A tryptophan sits on a helix in the middle of this site, with hydrophobic side chains nearby and charged ones around the edges. The target is an HTH MarR-type domain-containing protein from Actinomycetota, and the binder is a nanobody. Every structure and every effect described here comes from a computational prediction, not from a measurement.

Target sequence: MELTVLFDQLVRFETELWNAVDARLRRDFQLPLARFEPMKAIDEVPSCRVQDIAARLSITIGGTSKLVDRIESAGHCRRVANPRDRRSSLIELTPRGRRLLVEAGRAFDEELATRIGSAVTPRQLAQFTSVLERLRAHSAAVDGPGPLTAAAAGRSDIA

Starting nanobody, numbered sequentially along the chain: EVQLVESGGGLVQPGGSLRLSCAASGFTDDYYTIAWFRQAPGKEREGVSGIIISQGITYYADSVKGRFTISSDNAKNTVYLQMNSLRPEDTAVYYCARDLSPRFGRLDDVFYDYWGKGTLVTVSS

Predicted complex (target, then binder):
């Protein structure tokens, strides 16, 4: 398989998968996948700040701040005072936001099981995952000589 | 420096057509997405359509599927949005935008780094 064909297949599959999951979450929860992803990050990152979300999702700090505003406006998160740094806020899910994350997370997992899990064997999936991990580690090495905080280092220079 | 300049907006009656153009310059990469967004008064900016330049892969918001077509002319560094069967609900300022950090199929404005100034489309009888 030529690398250009592989690249095209990766782009097409990622696009199709994103659109399928996004359509499911919008249909069932009125929740764009683009908002589900930051909500996951808020739940997973202790003492979560906008820059932590931006780093995790490889998007700009300014774009992330707008996403947080939209999530907060919908009642799913809130900004709270950061006792360690007056220039930034901590971000926490509300009880409504946490319940939505759990329910949407089940639908997310179901869609992945349908689109990926049912299409390949567990062995094929493990092999694919291993290859992806190698490729991502190599890409990080090509970009810089030391350990990277991948999203923060790469994204903040653009915005 | 990337620059994006929209053109082709105007006043049109319901059922009419317009073609928007987005002229892009300052590109050093062949791998990026150009997308059209729109913002009606009092509404959030919403994604309309996008194209991945190197692959020609296109995507559309449900509200415009079958009516709008995105295309590119890479020799002219220009992306077009052909808008047919226009409705009053299509009235908005239309922006083109570019994403160098490709999250394909994304019609959410937070993924786009560079923006044009917009062109007004009014659909009114």
């Amino acid at each position: 398989m030529e690398l250009t064909v592989l690249f095209d297949q990766l782009v097409r599959f990622e696009t199709e998968l994103w659109n399928a999951v996004d359509a499911r979450l919008r249909r069932d929860f009125q929740l764009p996948l683009a908002r589900f992803e930051p909500m996951k990050a808020i739940d997973e990152v202790p003492s979560c700040r906008v820059q932590d979300i931006a780093a995790r999702l490889s998007i700009t700090i300014g774009g992330t701040s707008k996403l947080v505003d939209r999530i907060e406006s919908a009642g799913h998160c809130r900004r709270v005072a950061n006792p360690r740094d007056r220039r930034s806020s901590l971000i926490e899910l509300t009880p409504r936001g946490r319940r939505l994350l759990v329910e949407a997370g089940r639908a997310f997992d179901e869609e992945l099981a349908t689109r990926i899990g049912s299409a390949v064997t567990p062995r094929q999936l493990a092999q694919f995952t291993s290859v992806l991990e190698r490729l991502r580690a190599h890409s990080a090495a090509v970009d810089g000589p030391g350990p990277l905080t991948a999203a923060a280092a790469g994204r903040s220079d653009i915005a | 420096e990337v620059q994006l300049v929209e053109s082709g907006g105007g006043l049109v009656q319901p059922g009419g057509s317009l073609r928007l153009s987005c002229a892009a310059s300052g590109f050093t990469d062949d791998y990026y997405t150009i997308a059209w967004f729109r913002q009606a008064p009092g509404k959030e900016r919403e994604g309309v359509s996008g194209i991945i330049i190197s692959q020609g892969i296109t995507y559309y918001a449900d509200s415009v599927k079958g009516r709008f077509t995105i295309s590119s002319d890479n020799a002219k560094n220009t992306v077009y949005l052909q808008m047919n069967s226009l409705r009053p609900e299509d009235t908005a300022v239309y922006y083109c935008a570019r994403d160098l950090s490709p999250r394909f199929g994304r019609l959410d404005d937070v993924f786009y780094d560079y923006w044009g100034k917009g062109t007004l489309v009014t659909v009114s009888s």

At the start, the binder's CDR3 rests Arg106 and Phe111 against that tryptophan, Trp18, while its Asp108 and Asp109 form salt bridges with target Arg26 and Arg70. CDR2 lies over target Phe7, Val11 and Arg12. Mutations are always in the binder, and each variant is built on and compared with the incumbent, the best design so far.

The first variant, I52P/F104R/D113A, is predicted to destabilize the complex. In the starting binder, Phe104 in CDR3 leans on target Val11, while Ile52 and Asp113 only graze the target. The variant has no reliable pose. A charge beside a valine or a proline in CDR2 could be responsible, but their effects cannot be separated.

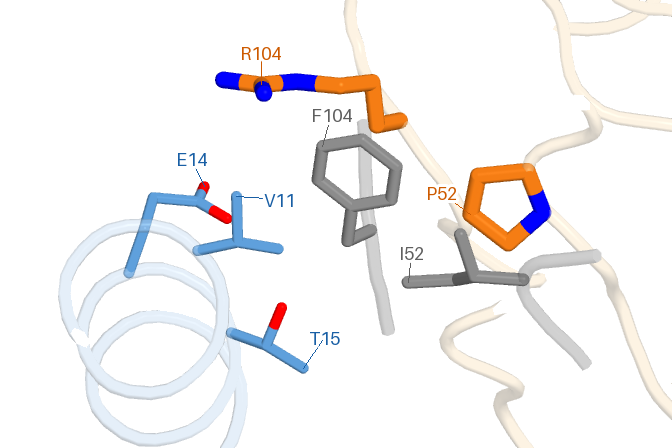
F104R and I52P near target Val11, Glu14 and Thr15, with old side chains in gray, new ones in orange and target residues in blue. Only one of the repeated predictions is pictured each time, with dashes for its possible hydrogen bonds; only those that persist from model to model count as bonds in the text.

F104Y/V110S also has a destabilizing effect in the prediction. Both mutations put a hydroxyl into a nonpolar contact, since binder Phe104 meets target Val11 and binder Val110 covers target Gly63 and Leu67. Added polarity may suit these surfaces poorly, though the placement is too uncertain to check.

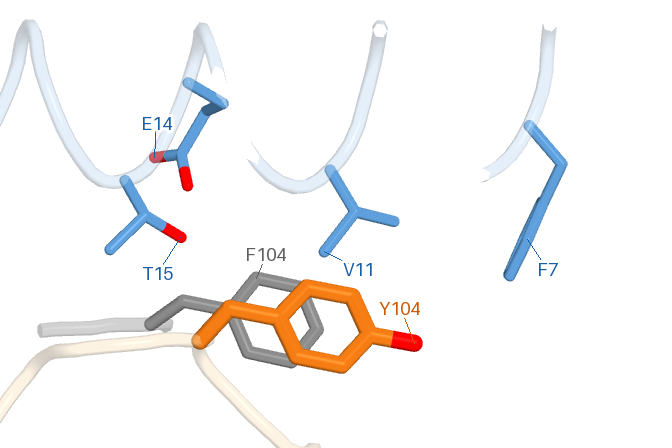
F104Y beside target Phe7, Val11, Glu14 and Thr15.

I57V/F104G is predicted to stabilize the complex and becomes the incumbent. The binder shifts, and its residue 57 in CDR2 trades target Val11 for Thr15 while keeping Arg12. Backbone hydrogen bonds appear from binder Gly104 to target Glu14, from binder Gln55 to target Arg12, and from binder Gly105 to target Thr15 and Asn19. Removing bulk plausibly lets the main chain approach the helix.

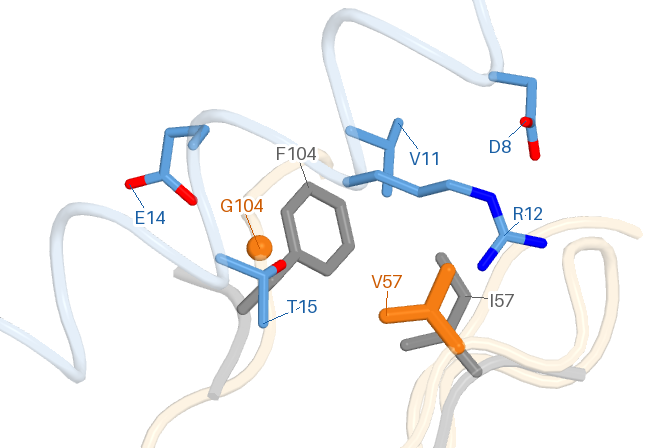
I57V and F104G with target Asp8, Val11, Arg12, Glu14 and Thr15.

With V57P/Y59E/G104A, the prediction is a large destabilization. No dependable pose remains. Binder Val57 and Tyr59 both lie against target Thr15 in the incumbent. Proline could distort their strand, glutamate replaces a ring with a charge, and alanine may restrict the backbone that reaches target Glu14.

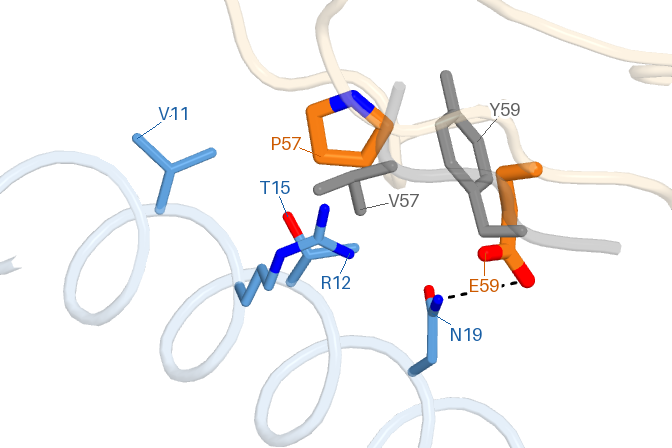
V57P and Y59E near target Val11, Arg12, Thr15 and Asn19.

Q55V/L100E stabilizes the modelled complex, and both mutations carry forward. Binder Val55 keeps the glutamine's contact with target Asp8 and its backbone hydrogen bond to Arg12, and adds packing against target Val11. That hydrophobic pairing is a reasonable explanation, although binder Gly105 loses its bond to target Asn19. Binder residue 100 has no persistent contact in either form, but could contribute indirectly.

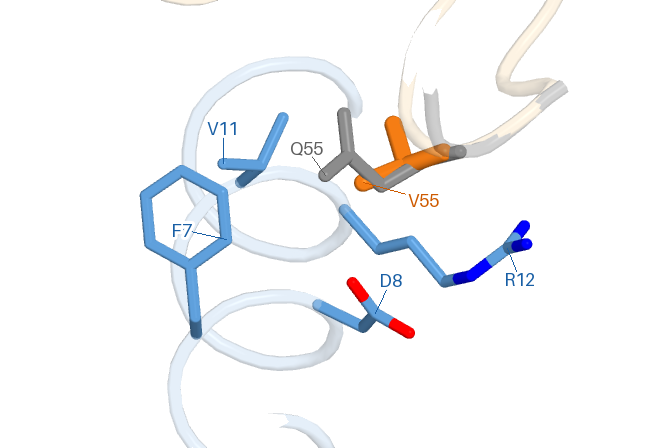
Q55V among target Phe7, Asp8, Val11 and Arg12.

G105A/F111Y is predicted to destabilize the complex strongly. In CDR3, Ala105 lacks the glycine's backbone bond to target Thr15, and neighboring Gly104 lets go of target Glu14. Binder Tyr111 retains only Ile59 of the phenylalanine's target partners, losing Trp18 and Ala34. In this pose the loop seems to have trouble accommodating the additions.

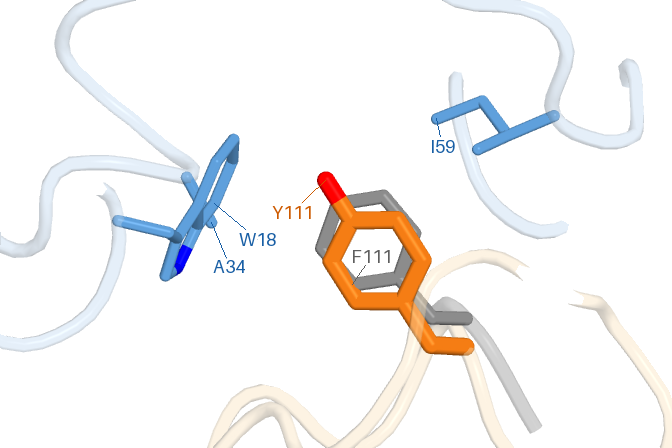
F111Y with target Trp18, Ala34 and Ile59.

For Y59F/L107W, the computed effect is destabilizing. Binder Trp107 gains a hydrogen bond to target Asn19, which the leucine only brushes. However, binder Phe59 loosens from target Thr15, and binder Arg103 and Gly105 lose their hydrogen bonds to target Ser58 and Thr15. The new bond apparently does not cover those losses.

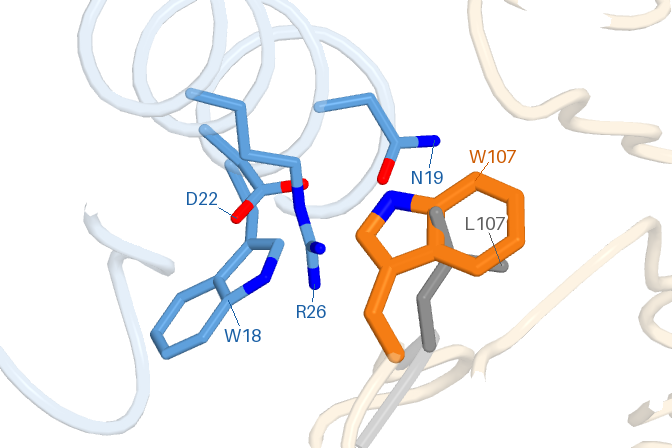
L107W beside target Trp18, Asn19, Asp22 and Arg26.

S101K/F111Y is likewise expected to destabilize the complex. Binder Lys101 reaches target Ser58, where serine has no steady contact, but binder Tyr111 gives up target Trp18 while keeping Ala34 and Ile59. CDR3 exchanges hydrogen bonds to target Glu14 and Thr15 for others to Trp18 and Leu57, which may be a poor trade.

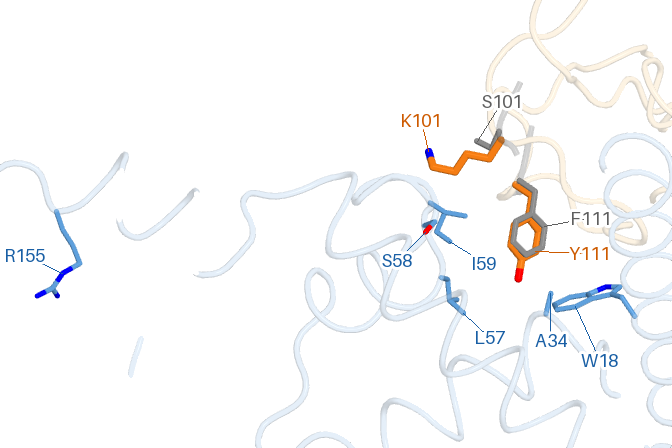
F111Y and S101K with target Trp18, Ala34, Leu57, Ser58, Ile59 and Arg155.

G105S/R106K brings a large predicted destabilization. Binder Lys106 reproduces the arginine's salt bridge to target Glu14 and its contact with Trp18. The visible losses are the bonds from binder residue 105 to target Thr15 and from binder Arg103 to target Ser58. That casts suspicion on the serine without clearing the lysine.

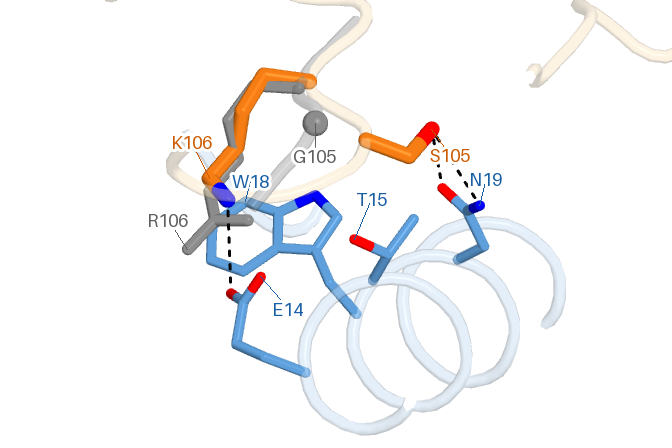
R106K and G105S near target Glu14, Thr15, Trp18 and Asn19.

R103S/V110G sharply destabilizes the predicted complex. It removes the binder arginine that bonds to the backbone of target Ser58, along with the valine covering target Gly63 and Leu67. No trustworthy pose emerges, perhaps because CDR3 loses both supports and becomes more flexible.

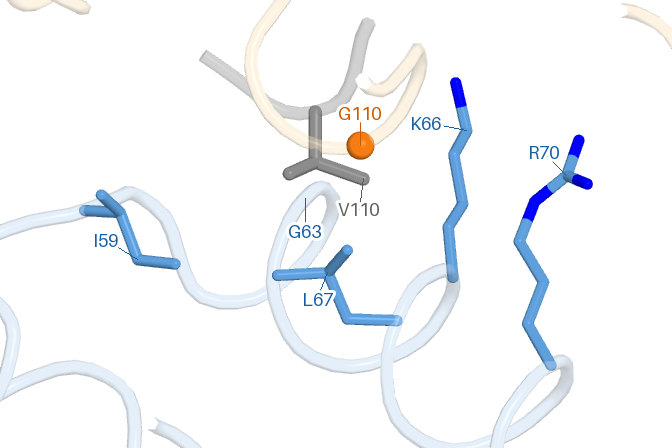
V110G with target Ile59, Gly63, Lys66, Leu67 and Arg70.

G105A/L107W/F111Y is predicted to stabilize the complex and takes over as incumbent. The binder settles into a different pose. Its Trp107 hydrogen bonds to target Asp22 and lies against Arg26 and Pro32, a patch the leucine hardly reaches. Its Ala105 backbone bonds to target Trp18 and Asn19 instead of Thr15. Its Tyr111 leaves target Trp18, nestles among Ala34, Ile59 and Leu67, and bonds to the Ala34 backbone.

The earlier G105A/F111Y variant, on the same background, lacks only L107W. The tryptophan therefore turns a large predicted loss into a gain, probably by anchoring a pose in which the other two fit.

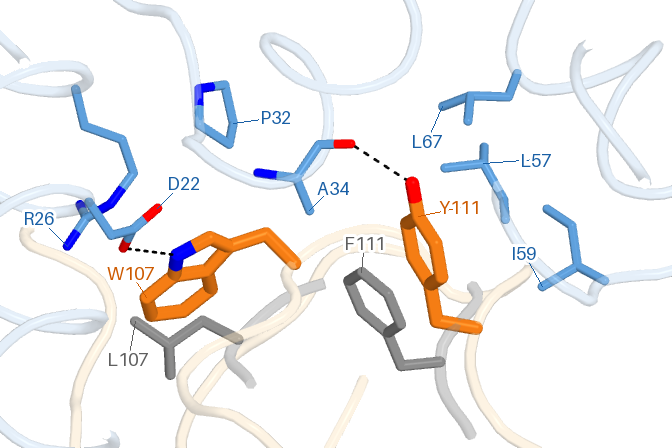
F111Y and L107W with target Asp22, Arg26, Pro32, Ala34, Leu57, Ile59 and Leu67.

T33S/Y59F/S101K leaves predicted stability essentially unchanged, so the incumbent stays. Binder residues 33 and 101 have no lasting target contact before or after, and either ring at 59 only skims target Asn19. Some added CDR3 packing against target Glu14, Arg35 and Leu67 brings no clear benefit.

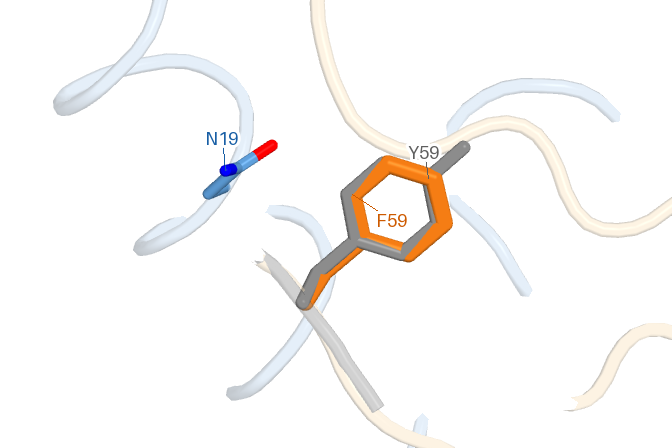
Y59F beside target Asn19.

I52L/D108F/Y111L is expected to destabilize the complex severely. The incumbent's Asp108 bridges to target Arg35 and Arg70, which phenylalanine cannot do, and leucine at 111 cannot supply the tyrosine's hydrogen bond to target Ala34. Binder Ile52, on target Thr15, changes shape too. Lost polar anchors are a likely cause, but there is no credible pose to inspect.

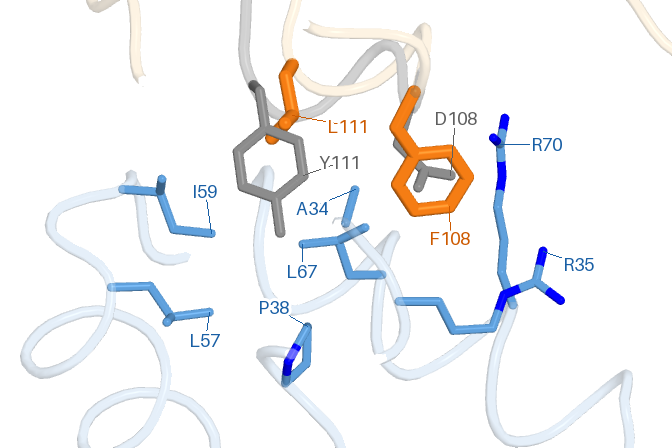
Y111L and D108F with target Ala34, Arg35, Pro38, Leu57, Ile59, Leu67 and Arg70.

Y31F/S54D/V57A also gives a large computed destabilization, with the binder's placement unresolved. Its Tyr31 in CDR1 ordinarily rests on target Val11, and its Val57 on target Thr15. Alanine offers less packing surface, and binder Asp54 would put a charge near that same target valine, so several mutations could share the blame.

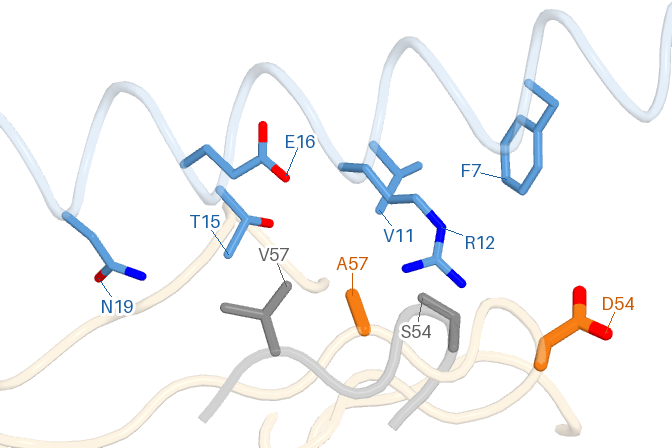
V57A and S54D near target Phe7, Val11, Arg12, Thr15, Glu16 and Asn19.

S101K/P102L is predicted to be about neutral and is not kept. Neither original residue contacts the target steadily. Binder Lys101 now bonds to the backbone of target Ser58, and binder Leu102 grazes target Val11 and Glu14. Meanwhile binder Arg103 loses its salt bridges to target Glu14 and Glu37 and cedes target Trp18 to binder Arg106. Gains and losses may simply cancel.

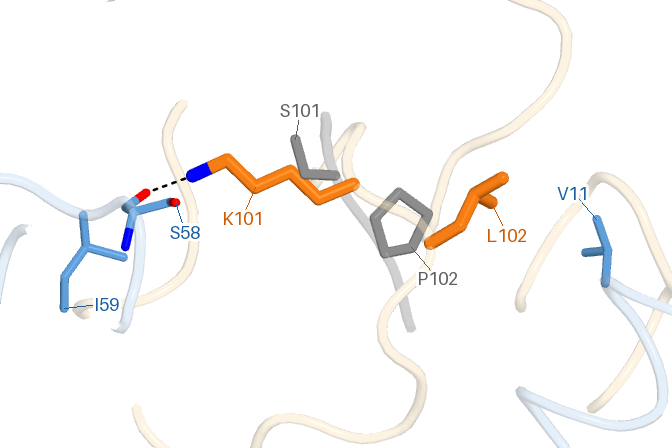
S101K and P102L with target Val11, Ser58 and Ile59.

Y59F/P102L heavily destabilizes the modelled complex. Both new side chains make only glancing contact, Phe59 with target Thr15 and Asn19, and Leu102 with target Phe7. Yet the pose moves, breaking salt bridges from framework Glu44 to target Arg70 and from binder Arg103 to target Glu14. Each mutation also occurs in a neutral variant, so the cost seems to depend on the combination.

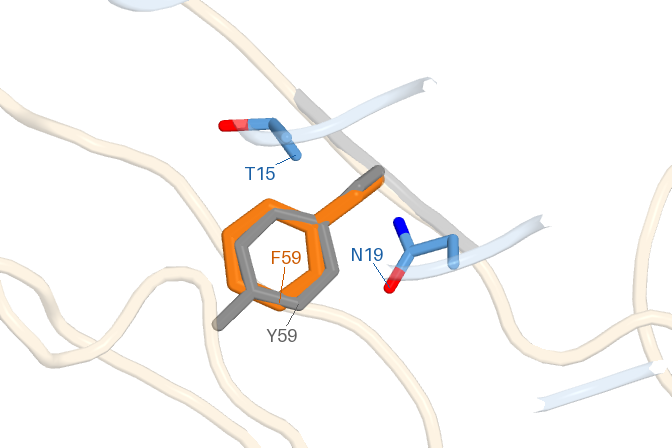
Y59F near target Thr15 and Asn19, with the old binder laid onto the new pose.

G104P/V110Y is predicted to destabilize the complex greatly. In the incumbent, Gly104 passes close to target Thr15, Trp18 and Asn19, and Val110 sits against target Gly63 and Lys66. Proline may forbid the turn that glycine allows, and tyrosine may be too bulky for a spot so near the target's backbone. Without a settled pose, neither idea can be confirmed.

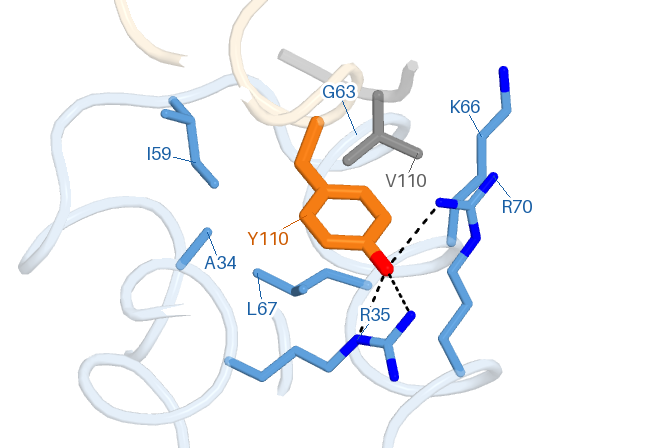
V110Y with target Ala34, Arg35, Ile59, Gly63, Lys66, Leu67 and Arg70.

Y59F/S101K is predicted to stabilize the complex and is kept. Binder Phe59 now packs against target Asn19, while binder Lys101 just reaches target Ser58. Binder Tyr31 gains target Phe7 and a hydrogen bond to Asp8, and binder Val57 gains target Arg12, though binder Arg103 loses its salt bridges and its contact with target Trp18. Closer seating along the helix may outweigh those losses. The neutral T33S/Y59F/S101K differs only at binder residue 33, so threonine is favored there for a reason that direct contacts do not reveal.

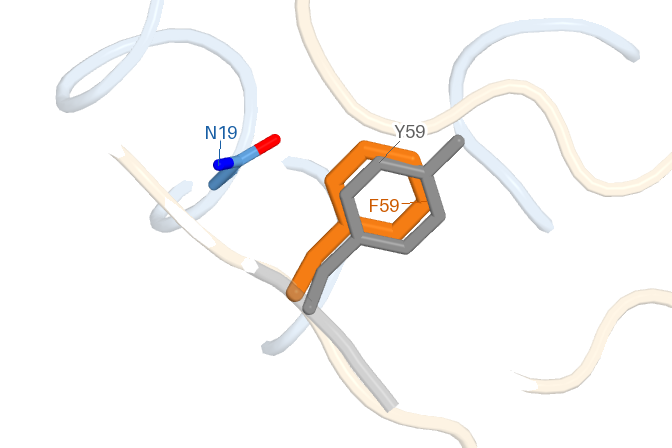
Y59F next to target Asn19.

That variant is the best design overall. It carries Q55V/I57V/Y59F/L100E/S101K/F104G/G105A/L107W/F111Y, its interface is modelled with confidence, and its complex is predicted to be far more stable than the starting one.

Final nanobody: EVQLVESGGGLVQPGGSLRLSCAASGFTDDYYTIAWFRQAPGKEREGVSGIIISVGVTFYADSVKGRFTISSDNAKNTVYLQMNSLRPEDTAVYYCARDEKPRGARWDDVYYDYWGKGTLVTVSS

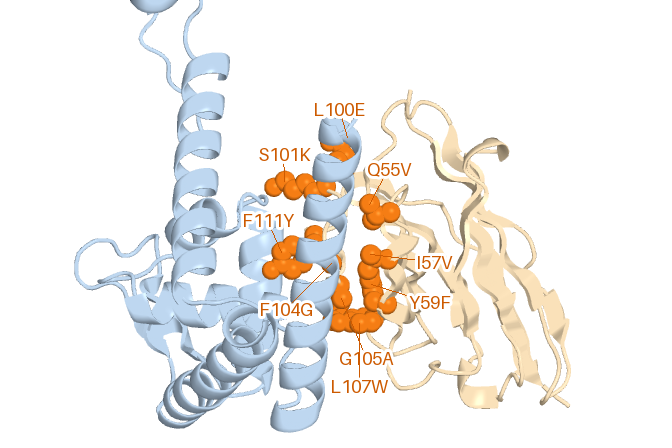
The whole final complex, with the target in pale blue, the binder in pale orange and the side chains that differ from the start as orange spheres.

Along the target helix from Phe7 to Asn19, the predictions favor compact hydrophobic side chains at binder positions 52, 55 and 57, flanked by the rings of Tyr31 and Phe59. Beside target Trp18 they favor small residues, binder Gly104 and Ala105, which seem to let the backbone come close enough to hydrogen bond while binder Arg106 lies against the indole.

Further along CDR3, the preferred anchors are Trp107 against target Asp22, Arg26 and Pro32, and Tyr111 among target Ala34, Ile59 and Leu67. Treat these two and binder Ala105 as a set, since every variant carrying only part of it is predicted to destabilize the complex. The models also favor aspartates at binder 108 and 109 facing target Arg35 and Arg70, and a valine at 110 over target Gly63. They disfavor variants with new prolines at binder 52, 57 or 104, new charges near target Val11 and Thr15, or replacements for binder Asp108 or Val110, though each of those warnings rests on several mutations made together.